A protein surface that mixes hydrocarbon, charge and exposed backbone sets a partner two tasks at once: to cover the nonpolar side chains closely, and to compensate any polar group it deprives of water. The site considered here, on a sortase-like acyltransferase from the Rhizobium/Agrobacterium group, is such a mixture, spread over helices, strands and loops. The partner is a helical minibinder of 90 residues. No binding measurements enter this account; every structure and every effect is predicted.

Target sequence: MTQAKWQIREVSVAEMDAFRQIRLEALRCEPQAFASIYGDWLKLPDAEWEARMNIPIFVAFVQDQPVALMALKRLEPPKMMHRATLMMAYVNKSFRGSGLAGELLDAVIHHAQSKRIAQIELGVRADRKQAIRFYKNAGFAEIGKIPQGHEDAGGAFDEILMARRLLLISTVGSSSVFVVCKAQTGGACQTRPIAKK

Starting binder: GDDDFEEFAKLAEKNPDSPEDMERMFRLAKRILRNMRRRLRRLRRASDDGDEDAKEDERELRLDYRDLKNSFEIYFEEKGFEDLAAGLEE

Folding the sequences together gives this model.
């Protein structure tokens, strides 16, 4: 079935109103999905919204209206800069099950590869089964659990930690950095880690 | 197979920029991706016949295929050969 056409792009500071709109919608409609609170973000002045756009933010638009977002925050310590956290993930209810979430995640992954990020990580409440299934189908694996990692009015709940390793190919100065693919056999692959060679 | 990927890697190590080298690398990338698509079709058929291991293998290979295709596209784009990157869709 054909759904309304959407366009996905990384938004700039000039598009702050679109980011604000969909971020506030996410916090209002799915408060249990986020550690952030709607009321705290609603009060933010423009300078604080701009400050929060210092990471890549991807938004899906239908006829200039934002309907979904995902953000990617690279880890800052030098030994961890190959890792990033997927955050702020939200899809408007009308577009769930349409394939939009997958396309939005694909855009985030493509960006991560272009910035030489080799691993994407996230946390998700253990009771959010549909989200966990989505990420598993997208190649994320559960790597751990933080007992009672989230608290809200409904009590404490476990947080599932998930990660996905990305394949990268180097184009600069490095003579030996190539990504291993599992293309040759059903389960066997030659691995060349990003930092090796 | 492994020969194609190894040859791609050897050429990439030289950091080439000639159209001839890029075209050779493009042909290698296309062959690698084509081989992966052939494997995906075989795994799909096995999965349809009830092989649960093939079902998981197909999922993993499809994700690797998407990642590798993106990586080849990025490589050619960064070398300034956007036409070749676009040609990997075929």
């Amino acid at each position: 079935m054909t759904q309304a056409k959407w366009q996905i792009r990384e938004v700039s500071v000039a598009e702050m109103d679109a980011f604000r709109q969909i971020r506030l919608e996410a916090l209002r409609c799915e408060p249990q999905a986020f550690a952030s609170i709607y009321g705290d973000w609603l009060k933010l002045p423009d300078a604080e919204w701009e400050a929060r756009m210092n990471i890549p933010i991807f938004v899906a638009f239908v006829q200039d209206q934002p309907v979904a977002l995902m953000a990617l925050k690279r880890l800052e310590p030098p030994k961890m800069m190959h890792r990033a956290t997927l955050m702020m993930a939200y899809v408007n209810k009308s577009f769930r099950g349409s394939g939009l979430a997958g396309e939005l995640l694909d855009a985030v992954i493509h960006h991560a590869q272009s910035k030489r990020i080799a691993q994407i990580e996230l946390g998700v409440r253990a009771d959010r089964k549909q989200a966990i299934r989505f990420y598993k189908n997208a190649g994320f694996a559960e790597i751990g659990k933080i007992p009672q990692g989230h608290e809200d009015a409904g009590g404490a709940f476990d947080e599932i930690l998930m990660a996905r390793r990305l394949l990268l190919i180097s184009t600069v100065g490095s003579s030996s950095v190539f990504v291993v693919c599992k293309a040759q056999t059903g389960g066997a692959c030659q691995t060349r880690p990003i930092a090796k060679k | 197979g492994d020969d194609d990927f190894e040859e791609f890697a050897k050429l990439a190590e030289k950091n080439p920029d000639s159209p001839e080298d890029m075209e050779r690398m493009f042909r290698l990338a296309k062959r690698i991706l084509r081989n992966m698509r052939r494997r995906l079709r075989r795994l799909r058929r096995a999965s349809d016949d009830g092989d649960e291991d093939a079902k998981e293998d197909e999922r993993e290979l499809r994700l690797d295929y998407r990642d590798l295709k993106n990586s080849f596209e990025i490589y050619f784009e960064e070398k300034g050969f956007e036409d070749l990157a676009a040609g990997l869709e075929e």

At the outset, the binder's third helix lies against the target from K136 and A138 to H110, Q113, S114 and the stretch around L167 and I169. Its first helix reaches target I169, F178 and R192. Each mutant is made from, and compared with, the baseline, meaning the best design up to that point.

The double mutation L63S and S71N seems, in the model, to diminish affinity sharply. Both positions lie in the third helix, where L63 rests on target A138, while S71 hydrogen-bonds to target Q113 and the L167 backbone and touches I169. The mutant has no reliable placement on the target. Serine gives up a nonpolar contact and asparagine brings a larger polar group into close quarters, so either could be responsible.

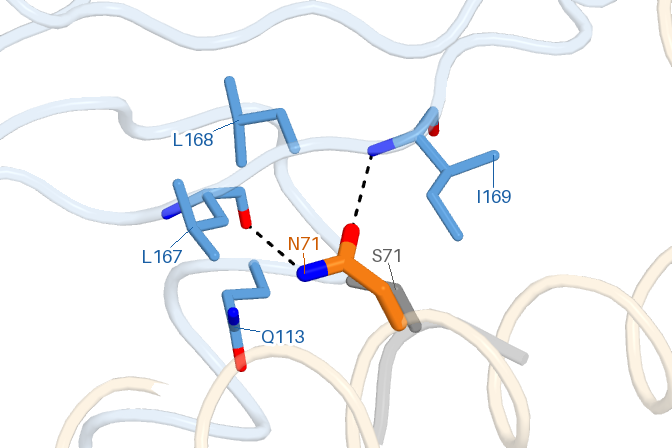
S71N beside target Q113, L167, L168 and I169, with the old side chain in gray, the new one in orange and target residues in blue. In every panel, a dashed line is a polar contact in that particular model; the text follows the consensus of the predictions, so the two can differ.

For L11I, the computed outcome is flat for binding. Neither isomer makes a lasting target contact from this first-helix position. The binder moves somewhat and its R59 meets target N137, without evident benefit, so the starting design remains the baseline.

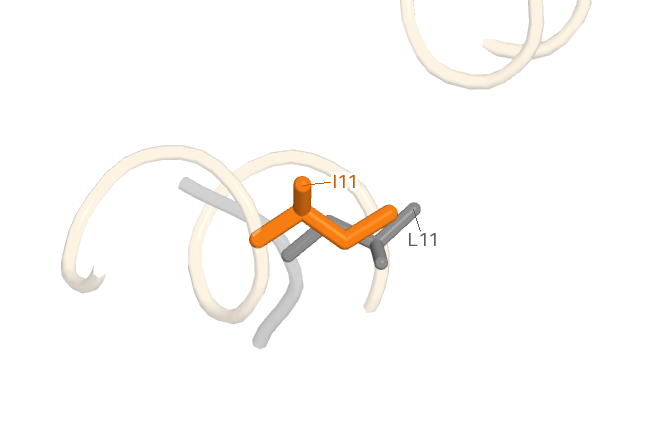
L11I, with no target residue near enough to be drawn.

Modeling suggests that with I32V the binder retains its affinity. This second-helix side chain loses a carbon and stays clear of the target before and after. Binder R59 again finds target N137, and again the baseline stands.

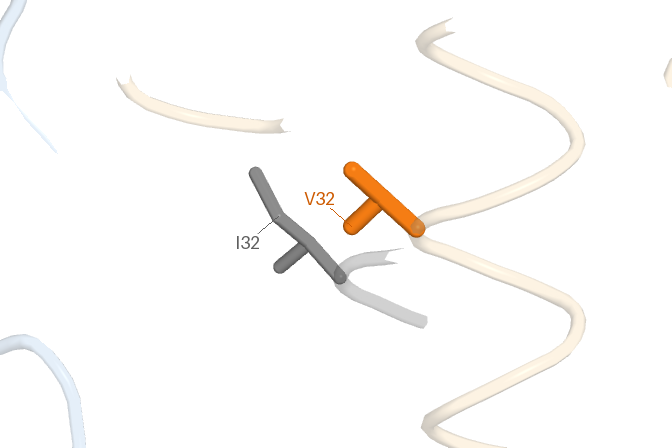
I32V, with no target residue within drawing range.

Calculations indicate that F8W is neutral toward complex formation. In the first helix, F8 leans on target I169; tryptophan keeps that contact and extends to V177 as the binder adjusts its position. The added nonpolar contact brings no clear advantage, and phenylalanine stays.

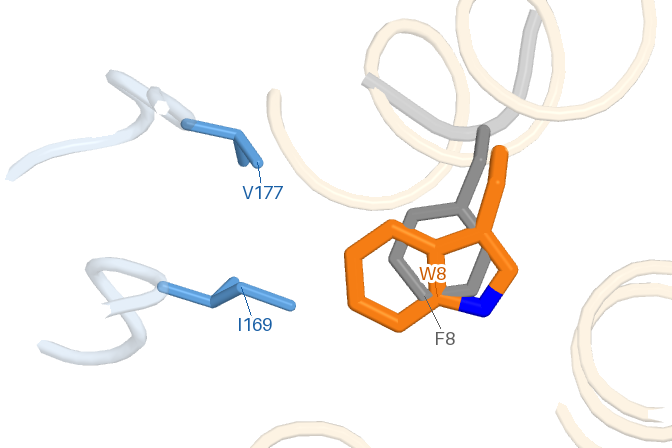
F8W with target I169 and V177.

The predicted verdict on F72N with E78S is a large loss of binding. In the third helix, F72 covers part of target I169, whereas E78 only grazes S114. No dependable complex emerges. Replacing an aromatic ring with an amide beside an isoleucine is the more suspect change, although the two are not tested apart.

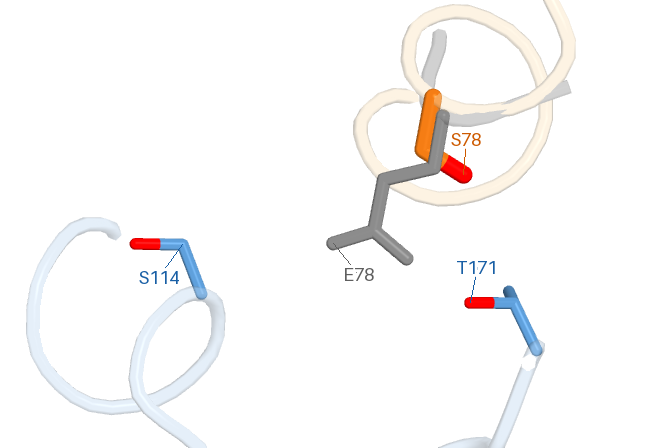
E78S, laid onto the earlier design's pose, with target S114 and T171.

If A9L, A12F, E13A and E52D are made together, binding is predicted to be better. The conspicuous change is at first-helix position 12: alanine makes no lasting contact, but phenylalanine spreads across target I169, S170, T171 and V177. Position 9 exchanges alanine's contact with target F178 for leucine's with V179. E13A removes a faint touch on target S175 and S176, and position 52 stays out of the interface. Covering the largely nonpolar face of these strands plausibly explains the gain, though no single mutation can claim it. All four enter the baseline.

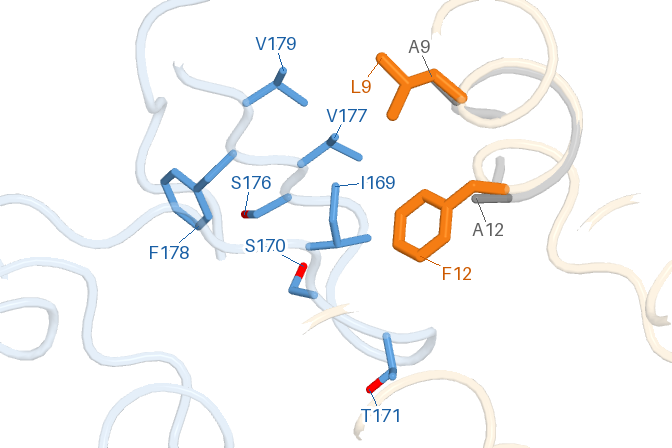
A12F and A9L against target I169, S170, T171, V177, F178 and V179.

The combination F12L, D64Q, S71Y and I74L appears to weaken predicted affinity greatly. It disturbs the F12 ring and three third-helix contacts: D64 with target L167, S71 with I169 (whose backbone it now hydrogen-bonds), and I74 with H110, Q113 and S114. The model cannot settle on a complex. Tyrosine may be too bulky for the space serine occupies, but the other mutations could contribute as well.

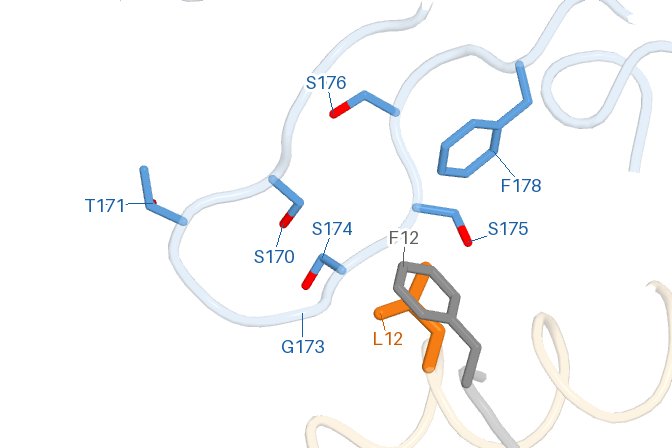
F12L near target S170, T171, S176 and F178.

Computed against the baseline, D67E is strongly negative for binding. In the third helix, D67 forms a salt bridge with target R164, hydrogen-bonds to the L167 backbone, touches L167, and uses its own backbone to bond to Q113. Glutamate keeps the charge and adds one methylene, yet no convincing pose survives. In this setting the network seems sensitive to the reach of the carboxylate, and aspartate stays.

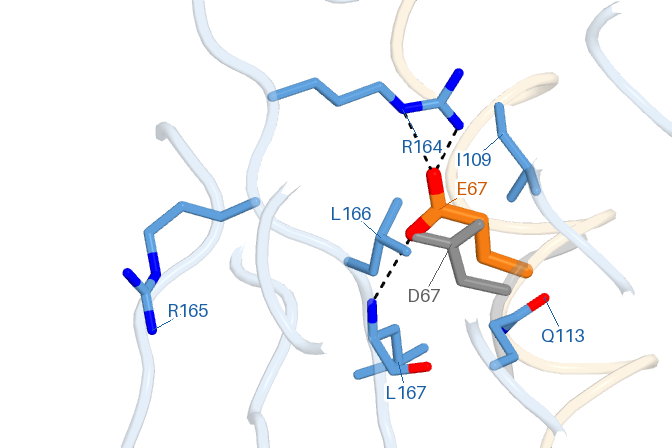
D67E among target Q113, R164, L166 and L167.

Modeling suggests that with F12Y and L68R the binder loses much of its affinity. Tyrosine adds a hydroxyl to the ring lying over the target's strands, and arginine puts a charge where third-helix L68 brushes target L167 and I169. The mutant's position is unresolved. Both mutations bring polar groups to hydrocarbon surfaces, where shedding water may go unrewarded.

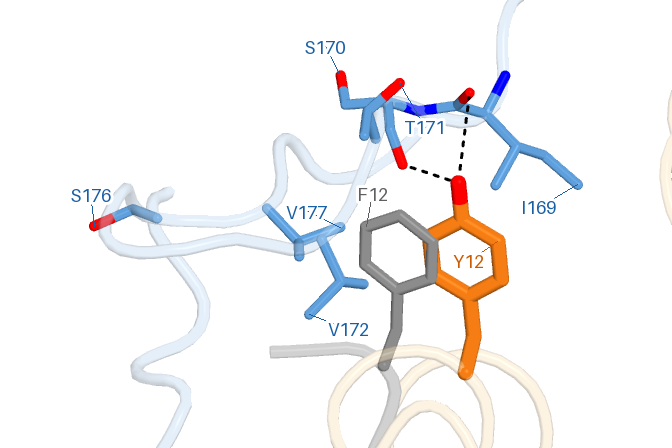
F12Y with target I169, S170, T171 and V177.

Calculations indicate that D2E with N70R disfavors complex formation. Position 2 has no steady contact in either form. In the third helix, N70 touches target H110 and hydrogen-bonds to Q113; arginine preserves both interactions and also lies along Q113, but brings its positive charge near target R164. Repulsion is a reasonable explanation, and a new salt bridge from binder D64 to target K182 in the shifted complex does not rescue the mutant.

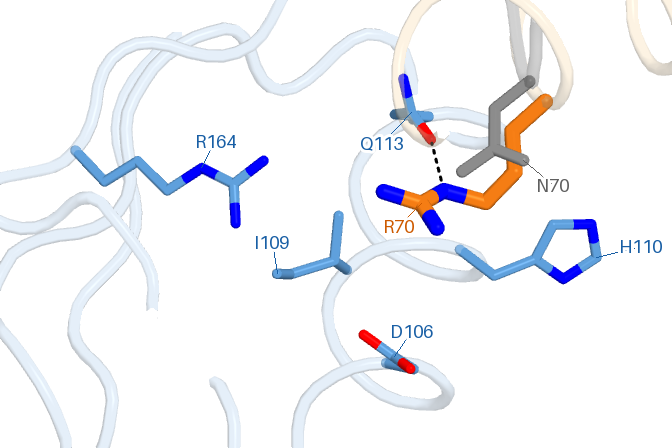
N70R near target H110, Q113 and R164.

For N15R, R39H, L63P and R66Y together, the predicted result is a severe loss of binding. Loop residue N15 has no regular partner and second-helix R39 just reaches target A183, but L63 sits on target A138 and R66 pairs with target D106. No credible complex is found. Proline lacks the backbone NH that a helix needs and may distort the third helix, while tyrosine cannot keep the salt bridge; their shares are unknown.

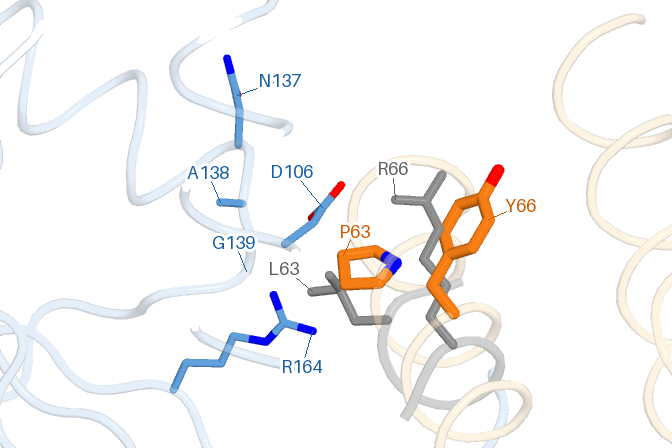
L63P and R66Y with target D106, N137, A138 and R164.

If S71V is made, binding is expected to be better. Serine hydrogen-bonds to the backbone of target I169 and touches that residue. Valine surrenders the bond and nestles against target L167, L168 and I169. As the binder resettles, its L9 reaches target I169 and its N70 lies against Q113. This single mutation suggests that compact hydrocarbon suits the position better than a hydroxyl, consistent with the poor showing of the mutants carrying polar asparagine or bulky tyrosine. V71 joins the baseline.

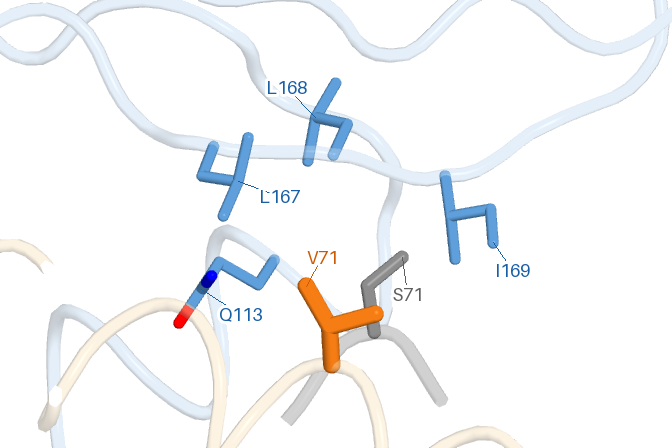
S71V with target Q113, L167, L168 and I169.

L9Y seems to leave predicted affinity intact. Leucine's contact with target I169 gives way to tyrosine's glancing contacts with V179 and P193, and the binder shifts, losing the salt bridge between its R66 and target D106. Neither lost interaction appears essential. The baseline keeps leucine.

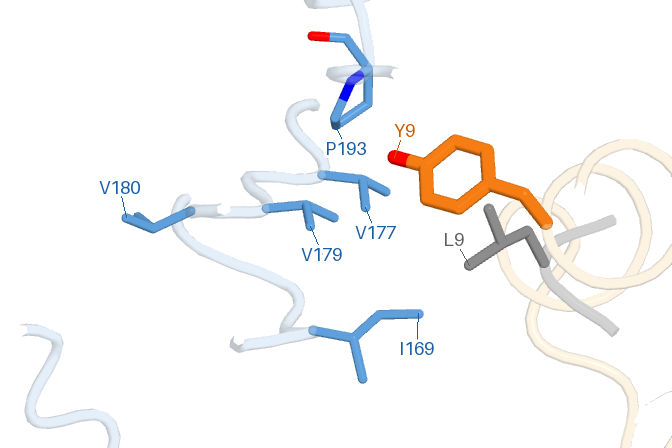
L9Y near target I169, V177, V179 and P193.

The computed outcome of D64S with L68D is heavily negative for binding. In the current baseline, D64 forms a salt bridge with target K182 and L68 lies against target L167. The mutant adopts no trustworthy pose. Serine removes an ion pair, and aspartate sets a charge against a leucine. Both charged replacements at position 68 occur in mutants that fare badly, which hints at a need for hydrocarbon, though neither is tested alone.

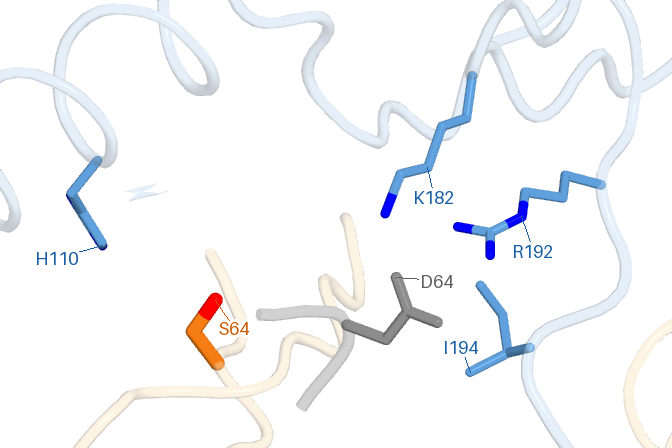
D64S, superimposed on the earlier design's pose, with target H110, K182, R192 and I194.

Modeling suggests that with L63I and D67E the binder gains affinity. Isoleucine keeps leucine's contact with target A138. Glutamate preserves the salt bridge to target R164 and the hydrogen bonds to Q113 and the L167 backbone, while its longer chain lies against Q113 and L166 instead of L167. Binder R59 also meets target N137, as it does in two neutral mutants.

D67E alone is highly unfavorable in the earlier baseline, and here it has two new neighbors, I63 and V71, each about one helical turn away. Either may position the helix to accommodate the longer side chain, but the contacts do not establish this. Both mutations pass into the baseline.

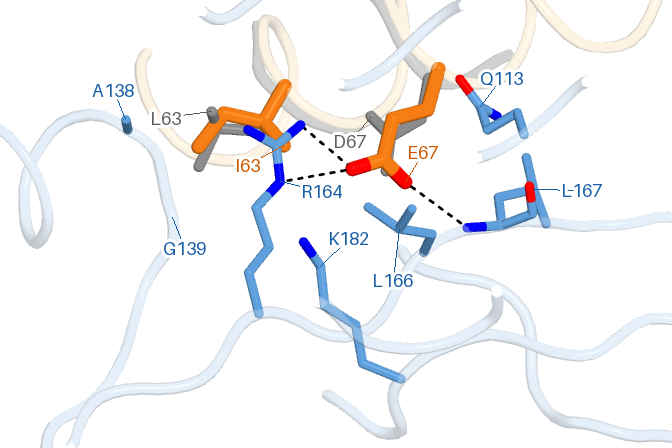
D67E and L63I with target Q113, A138, R164, L166 and L167.

Calculations indicate that N35S with D64L works against complex formation. Second-helix position 35 remains away from the target. D64 has no steady partner in this baseline, and leucine merely skims target L167. The binder shifts: its F12 gains target S176, V71 gains L168 and E73 hydrogen-bonds to H110, while I74 loses H110. These exchanges offer no clear reason for the decline, and the mutant is set aside.

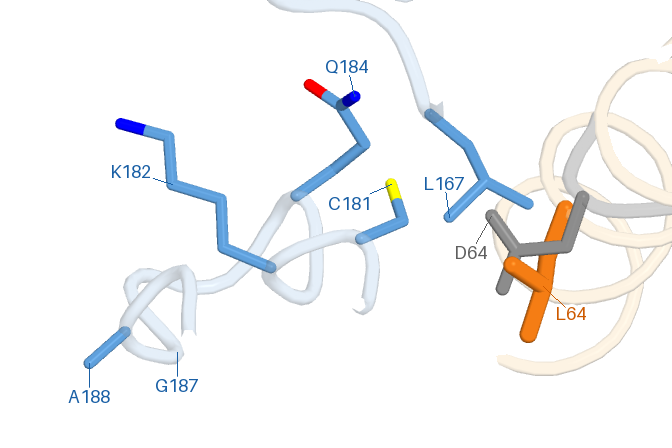
D64L near target L167, C181, K182 and Q184.

The best design overall carries A9L, A12F, E13A, E52D, L63I, D67E and S71V. It is predicted to bind far better than the starting design, and its interface is modeled with confidence.

Final binder: GDDDFEEFLKLFAKNPDSPEDMERMFRLAKRILRNMRRRLRRLRRASDDGDDDAKEDERELRIDYRELKNVFEIYFEEKGFEDLAAGLEE

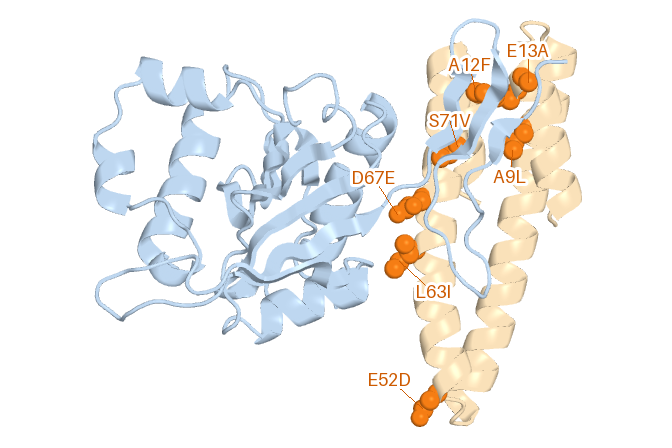
The final complex, with the target in pale blue, the binder in pale orange and the side chains that differ from the start as orange spheres.

The predictions favor a binder that covers the target's nonpolar strands and adjoining loop from two helices. The first supplies phenylalanine at 12, over target I169, S170, T171 and V177, flanked by A13 on V177 and a more tolerant position 9 near V179. The third supplies compact valine at 71 against target L167 and I169, the one gain traced to a single mutation. It also offers aliphatic side chains at 63 for target A138, at 68 for L167, and at 74 for H110, Q113 and S114.

On the polar side, the favored design has a carboxylate at 67 for target R164 and the L167 backbone, with glutamate succeeding only in the company of I63 and V71. Neutral N70 bonds to target Q113, while R59 and E78 secure the ends by reaching the target's K136 backbone and R116. Judging mostly from combined mutations, the predictions argue against charge at 68, positive charge near target R164, bulky or polar replacements for V71, polar replacements for F72, serine or proline at 63, and giving up phenylalanine at 12.